# Mutating a nanobody against a bacterial glutaredoxin family protein

The target is a glutaredoxin family protein from bacteria.

Target sequence: MQLSFYYREECHLCDAMRKALVAFNRKKQPISWCEIDIDRSIELIRQYDVQVPVLRMGEEEICHHFFDEKSLLTALK

Starting nanobody, numbered sequentially along its chain: QVQLQESGGGLVQPGGSLRLSCAASGSTIEDYIVGWYRQPPGKQREWVATINSDGQTAYADSVKGRFAISRDNAKNTVYLQMNDLKPEDTAVYYCNAYLYRDRSWGQGTQVTVSS

Predicted structure:
């Protein structure tokens, strides 16, 4: 399953979640993710504008607004 | 599966206050991230405030300094204290709870701010 990070520019919560993902990758265990700017698509805006940042694995949301390490560790098992 | 019920909405004059409640059942809410969202008449739903299981909070710019989100895990309830209410705060307010693979929305409570 592929990790996807949905974000938008000029978004403090998005910046914080990205930093947490980078730290998790460096300090806890290796992960990789695609970064998806929701403002590139009307369909993505409709789906995510009230929820960004969102971290997903496949079709399952791991967390939104705040990084949730416990949920990510559970999803990676 | 967590189930949510909002309450506390109503009609209030500009400058007034309301406290919304989001009562949870079916599961304890303490591990869930919980948010308030609102849908103004004829507009798309917008985010208002969020509180996570650790008690961290975040607010939309339009409500910062006027609204406060809190949780009381003993009562299995999340609150939104709304102060200095303005006509643009008029909307149906929804709470949402999420824990990995378990997402629920409440049915909404109407808030109307009018003189």
């Amino acid at each position: 399953m592929q990790l996807s990070f949905y974000y938008r520019e000029e978004c403090h919560l998005c910046d914080a979640m990205r930093k947490a993902l980078v730290a998790f990758n460096r300090k806890k265990q290796p992960i990789s993710w695609c970064e998806i700017d929701i403002d590139r698509s009307i369909e993505l805006i409709r789906q995510y504008d009230v929820q960004v940042p969102v971290l997903r694995m496949g079709e399952e949301e791991i967390c939104h607004h705040f990084f949730d390490e416990k949920s990510l560790l559970t999803a990676l098992k | 599966q967590v189930q949510l019920q909002e309450s506390g909405g109503g009609l209030v004059q500009p400058g007034g206050s309301l406290r919304l409640s989001c009562a949870a059942s079916g599961s304890t809410i303490e591990d869930y991230i919980v948010g308030w969202y609102r849908q103004p008449p004829g507009k798309q739903r917008e985010w208002v405030a969020t509180i996570n299981s650790d008690g961290q909070t975040a607010y939309a710019d339009s409500v910062k300094g006027r609204f406060a989100i809190s949780r009381d895990n003993a009562k299995n309830t999340v609150y939104l204290q709304m102060n200095d209410l303005k006509p643009e705060d008029t909307a149906v307010y929804y709470c949402n709870a999420y824990l990995y693979r378990d997402r629920s929305w409440g049915q909404g409570t109407q808030v109307t701010v009018s003189s």

All structures and binding effects here are computed rather than measured.

## T57I

What does T57I do to binding?

Prediction: It weakens binding. The nanobody's T57, in CDR2, only grazes the target's F66. With isoleucine, the complex has no reliable pose, so contacts cannot explain the loss. The starting design remains the incumbent, the best design so far.

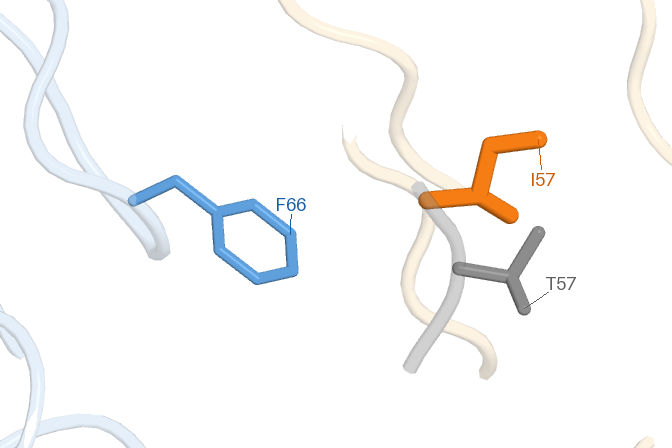
T57I beside target F66, with the old side chain in gray, the new one in orange and the target in blue. Here and below, any dashes link polar atoms that lie close in one sampled model; the text counts only contacts that most of the models share.

## R101W

Does R101W improve binding to the target?

Prediction: No, it makes binding worse. R101, in CDR3, brushes the target's E60. Tryptophan removes a positive charge near that acid, which may matter, but the candidate cannot be placed with confidence. The incumbent stays.

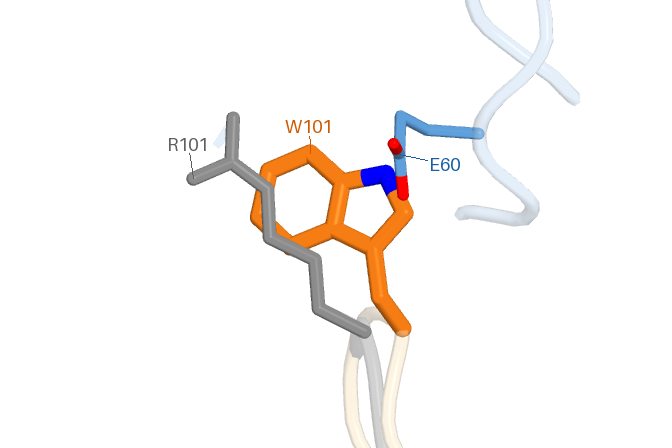
R101W laid onto the earlier design's pose, near target E60.

## I33N

True or false: I33N makes the nanobody a weaker binder.

Prediction: False, it becomes stronger. I33, in CDR1, rests against the target's H64 and F66. Asparagine trades that packing for a hydrogen bond to the H64 backbone, a plausible source of the gain. Elsewhere, nanobody Y100 picks up target S71, while nanobody W47 loses target L13. This candidate becomes the incumbent.

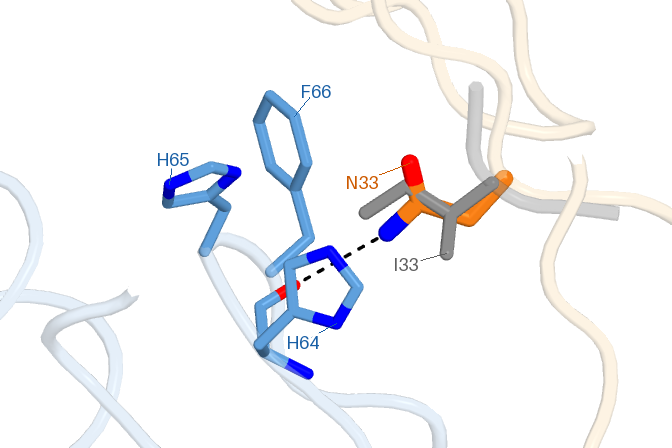
I33N with target H64, H65 and F66.

## N33L

Does N33L improve or worsen binding?

Prediction: It improves it. Leucine gives up the backbone hydrogen bond and restores packing against target H64 and F66. It branches farther from the backbone than isoleucine, so it may fit those rings more comfortably. L33 is carried forward.

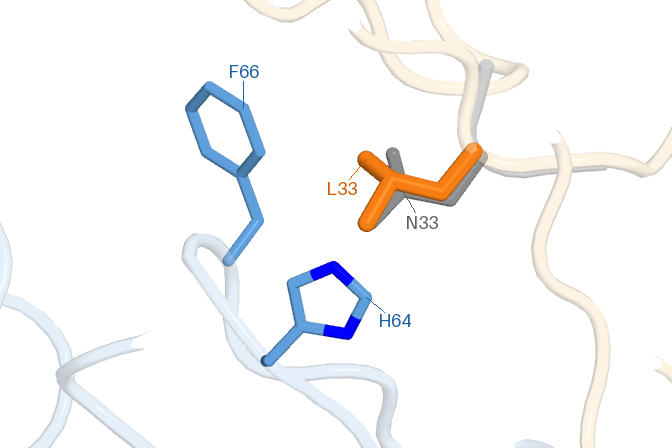
N33L with target H64 and F66.

## Y98W

What happens to binding with Y98W?

Prediction: It weakens. Y98, in CDR3, hydrogen-bonds to the backbone of target E61 and lies against E61 and H64. Tryptophan also reaches I62 and C63 along that strand, but the bond disappears, as does nanobody T50's packing against target H65. Broader contact apparently fails to compensate, and Y98 stays.

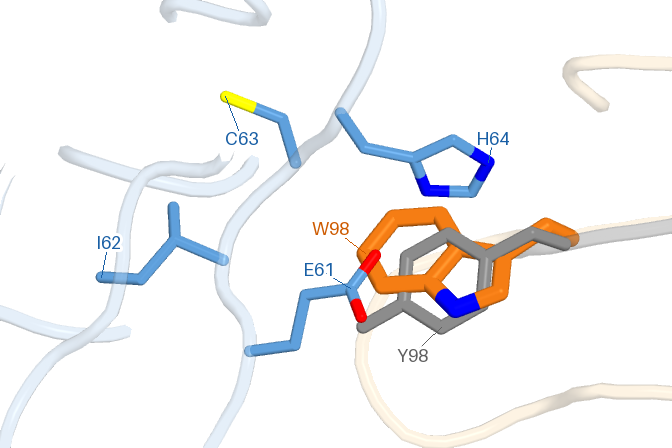
Y98W along target E61, I62, C63 and H64.

## A58F

Does A58F improve binding?

Prediction: No, it makes binding much worse. A58, in CDR2, tucks its methyl group against target L13 and F66. A phenyl ring may be too large for that space, though there is no trustworthy pose to check. The incumbent keeps alanine.

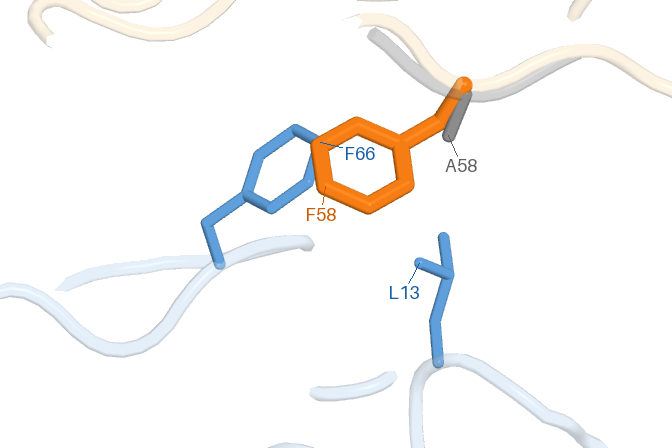
A58F laid onto the earlier design's pose, with target L13 and F66.

## Y98Q

True or false: Y98Q weakens binding.

Prediction: True. Glutamine hydrogen-bonds to target E61 but lacks tyrosine's packing against E61 and H64. Nanobody Y37, T50 and A58 also lose their packing against target V50, H65 and L13, respectively, suggesting that the ring helps seat the wider interface. The mutation is dropped.

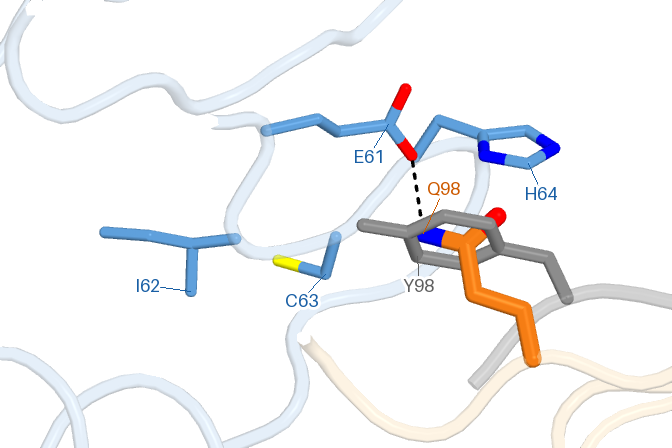
Y98Q beside target E61 through H64.

## A58W

Is binding better or worse with A58W?

Prediction: Far worse. Tryptophan puts the largest side chain where alanine fits against target L13 and F66. Crowding is again a reasonable guess, but no dependable pose emerges. The incumbent is unchanged.

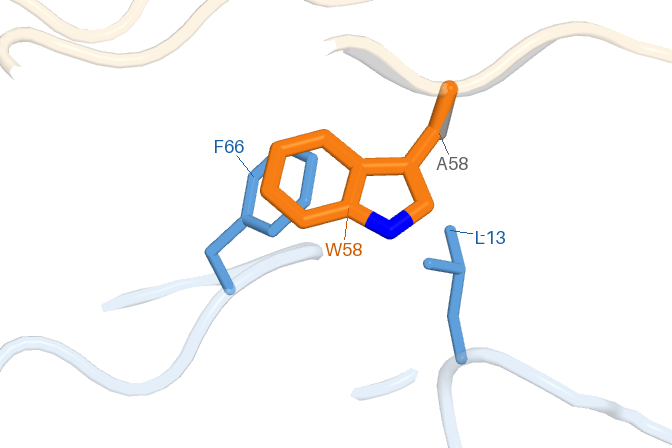
A58W laid onto the earlier design's pose, beside target L13 and F66.

## R103N

What does R103N do to binding?

Prediction: It strengthens binding. R103, in CDR3, forms a salt bridge with target E61, whereas asparagine makes no lasting contact with the target. Meanwhile, nanobody Y100 gains packing against target E60. Perhaps the loop settles better without the bridge, although the contacts offer only a partial explanation. N103 joins L33 in the new incumbent.

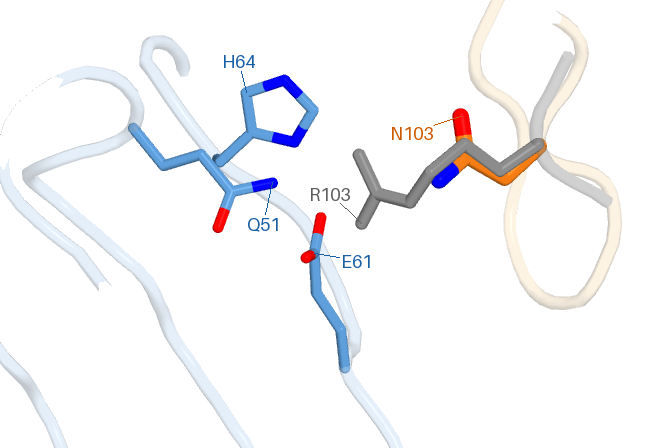
R103N with target Q51, E61 and H64.

## R101G

Does R101G improve binding to the target?

Prediction: No, binding is much worse. In this incumbent, R101 forms a salt bridge with target E60. Glycine keeps no stable contact, and losing the charge pair is the likely cost, perhaps along with a floppier CDR3. R101 stays.

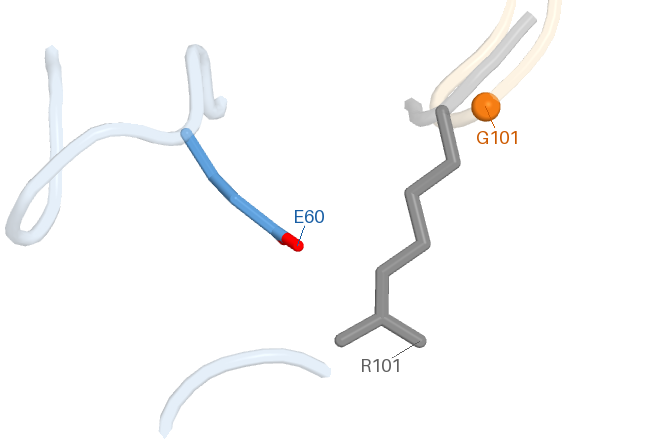
R101G near target E60.

## N52D

True or false: N52D makes the nanobody a weaker binder.

Prediction: True, and by a wide margin. N52, in CDR2, lies against target F66. With aspartate, the nanobody adopts a different pose in which D52 meets target I42. The side chains are similar in shape, so a negative charge beside the aromatic ring may be the problem. The incumbent stands.

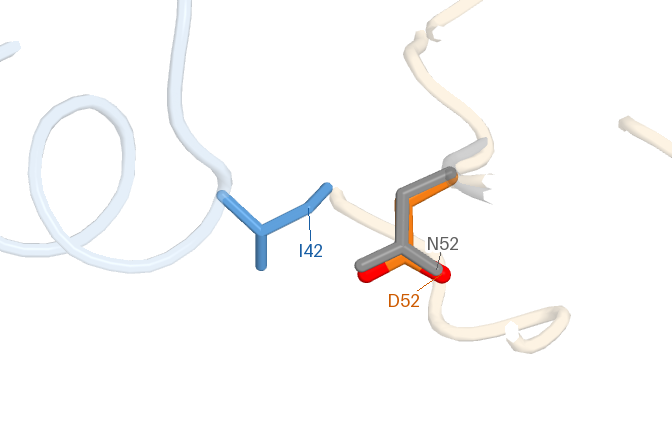
N52D with target I42, the old binder laid onto the new pose.

## L33N

Does L33N improve or worsen binding?

Prediction: It improves it. Leucine's packing against target H64 and F66 gives way to hydrogen bonds with both the backbone and side chain of H64. Nanobody A58 also gains contact with F66.

This reverses the earlier preference for leucine, but the nanobody now carries R103N. The side-chain bond, absent from the earlier N33 candidate, may tip the balance in this background. The incumbent now has N33 and N103.

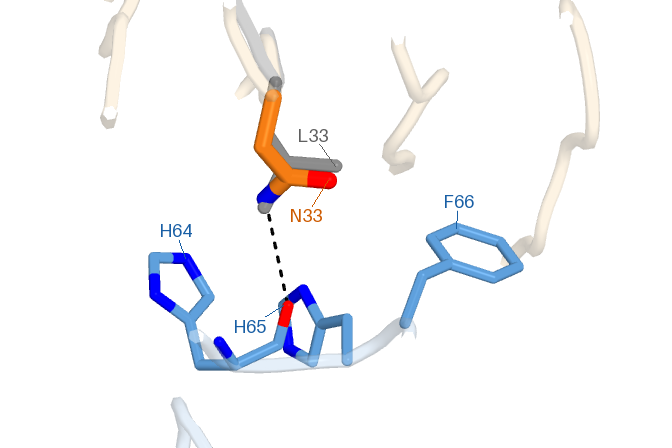
L33N with target H64, H65 and F66.

## A58M

How does A58M affect binding?

Prediction: It weakens binding sharply. Methionine keeps alanine's contacts with target L13 and F66 and adds H65, so contacts alone do not explain the drop. Together with phenylalanine and tryptophan, it suggests that even flexible bulk fits poorly here. A58 stays.

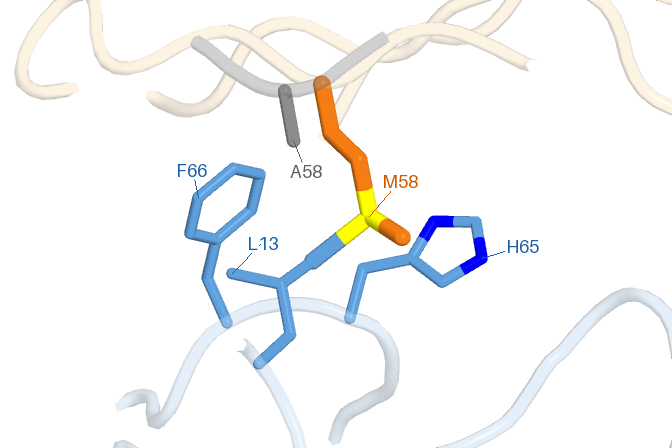
A58M among target L13, H65 and F66.

## Y98K

Does Y98K strengthen binding?

Prediction: No, it makes binding far worse. Like tyrosine, lysine bonds to the backbone of target E61 and touches E61 and H64. However, nanobody N33 loses its bond to the H64 side chain, and nanobody Y100 stops packing against target E60 and E61. A flexible, charged chain may support these neighbors less well than a rigid ring. The candidate is set aside.

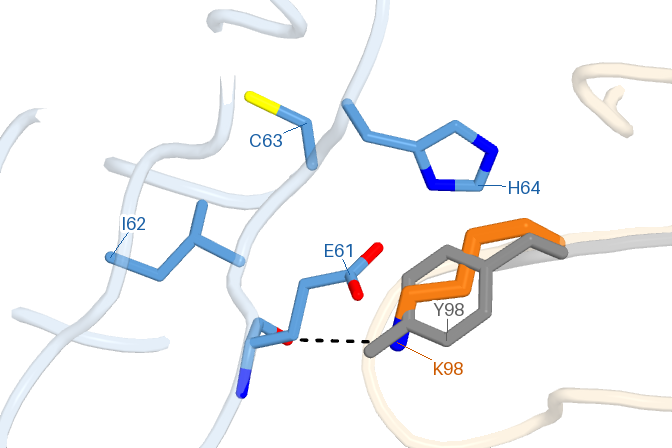
Y98K along target E61 through H64.

## Y98N

True or false: Y98N weakens binding to the target.

Prediction: True, it becomes much weaker. Asparagine is probably too short to reproduce tyrosine's bond to target E61 and its packing against H64, although the candidate's placement is too uncertain to confirm this. The incumbent keeps Y98.

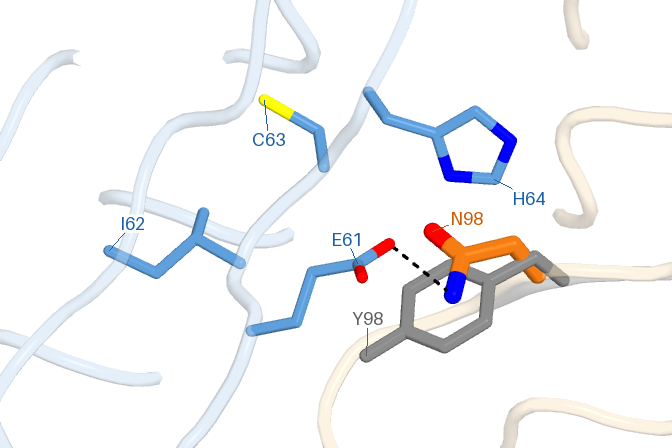
Y98N with target E61 through H64.

## Q56E

Does Q56E help or hurt binding?

Prediction: Neither; it looks neutral. Q56, in CDR2, leans on target F66, and glutamate does the same. The contact may depend on their shared carbon chain, leaving the charged tip of little consequence. The incumbent keeps Q56.

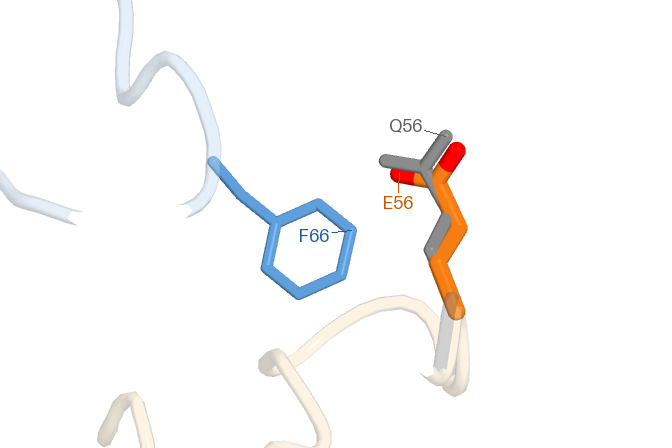
Q56E beside target F66.

## Y100H

What does Y100H do to binding?

Prediction: It weakens binding greatly. Y100, in CDR3, hydrogen-bonds to target E60 and nestles between strand residues E60, E61 and I62 and helix residues S71, T74 and A75. The smaller, more polar histidine probably cannot fill that space, and it yields no convincing pose. Y100 stays.

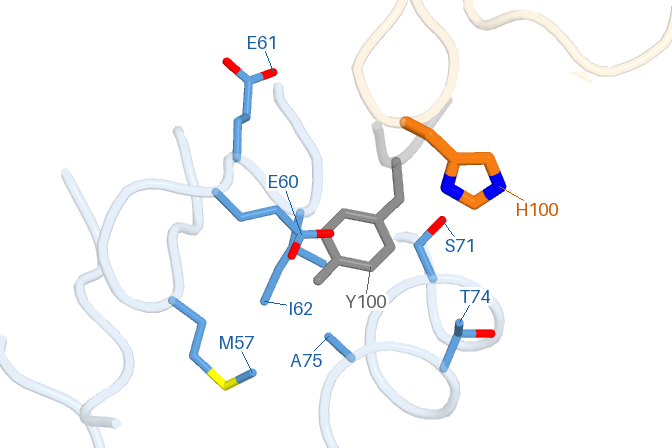
Y100H with target M57, E60, E61, I62, S71, T74 and A75.

## R101Y

Does R101Y improve binding?

Prediction: No, it makes binding much worse. Arginine's salt bridge with target E60 becomes a glancing contact, and nanobody Y100 loses its packing against E60 too. As with tryptophan and glycine, the missing positive charge is a likely cause. The incumbent holds.

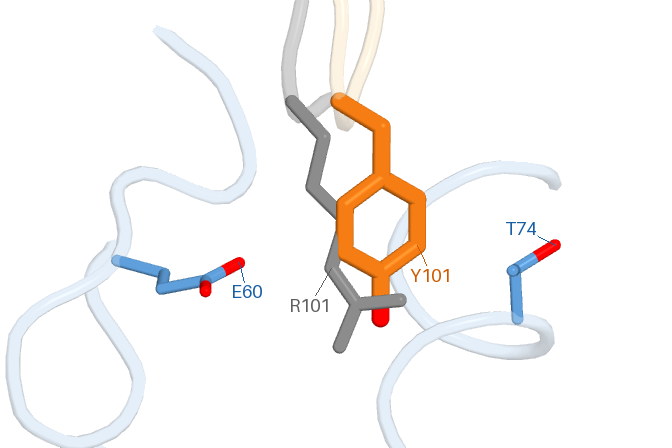
R101Y near target E60 and T74.

## The final design: I33N+R103N

The best design carries I33N+R103N. It has a confidently modelled interface and is predicted to bind far better than the starting nanobody.

Final sequence: QVQLQESGGGLVQPGGSLRLSCAASGSTIEDYNVGWYRQPPGKQREWVATINSDGQTAYADSVKGRFAISRDNAKNTVYLQMNDLKPEDTAVYYCNAYLYRDNSWGQGTQVTVSS

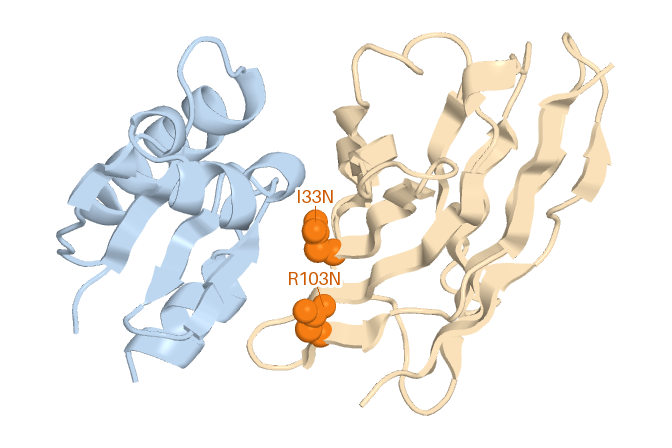
The final complex, with the target in pale blue, the nanobody in pale orange and the I33N+R103N side chains as orange spheres.

## What this target wants from a binder

The predictions favor a binder that follows the target from E60 to F66. At the acidic end, they favor nanobody R101 to pair with E60, Y100 to fill the space between strand and helix, and Y98 to combine ring packing with a bond to the E61 backbone. Not every salt bridge appears useful: nanobody position 103 does better with asparagine than with arginine.

Around target H64, asparagine is favored at nanobody position 33 when N103 is present, while leucine does better alongside R103. Near target L13 and F66, the predictions prefer a small side chain at nanobody position 58 and neutral asparagine at 52, while 56 accepts glutamine or glutamate. Nanobody Y37, W47 and T50 complete the modelled interface around target V50, H65 and F66, but their alternatives are untested.

The predictions argue against bulk at nanobody position 58, aspartate at 52, isoleucine at 57, removing the charge at 101, and every tested replacement of Y98 or Y100. As Y98W and A58M show, touching more of the target does not by itself improve predicted binding.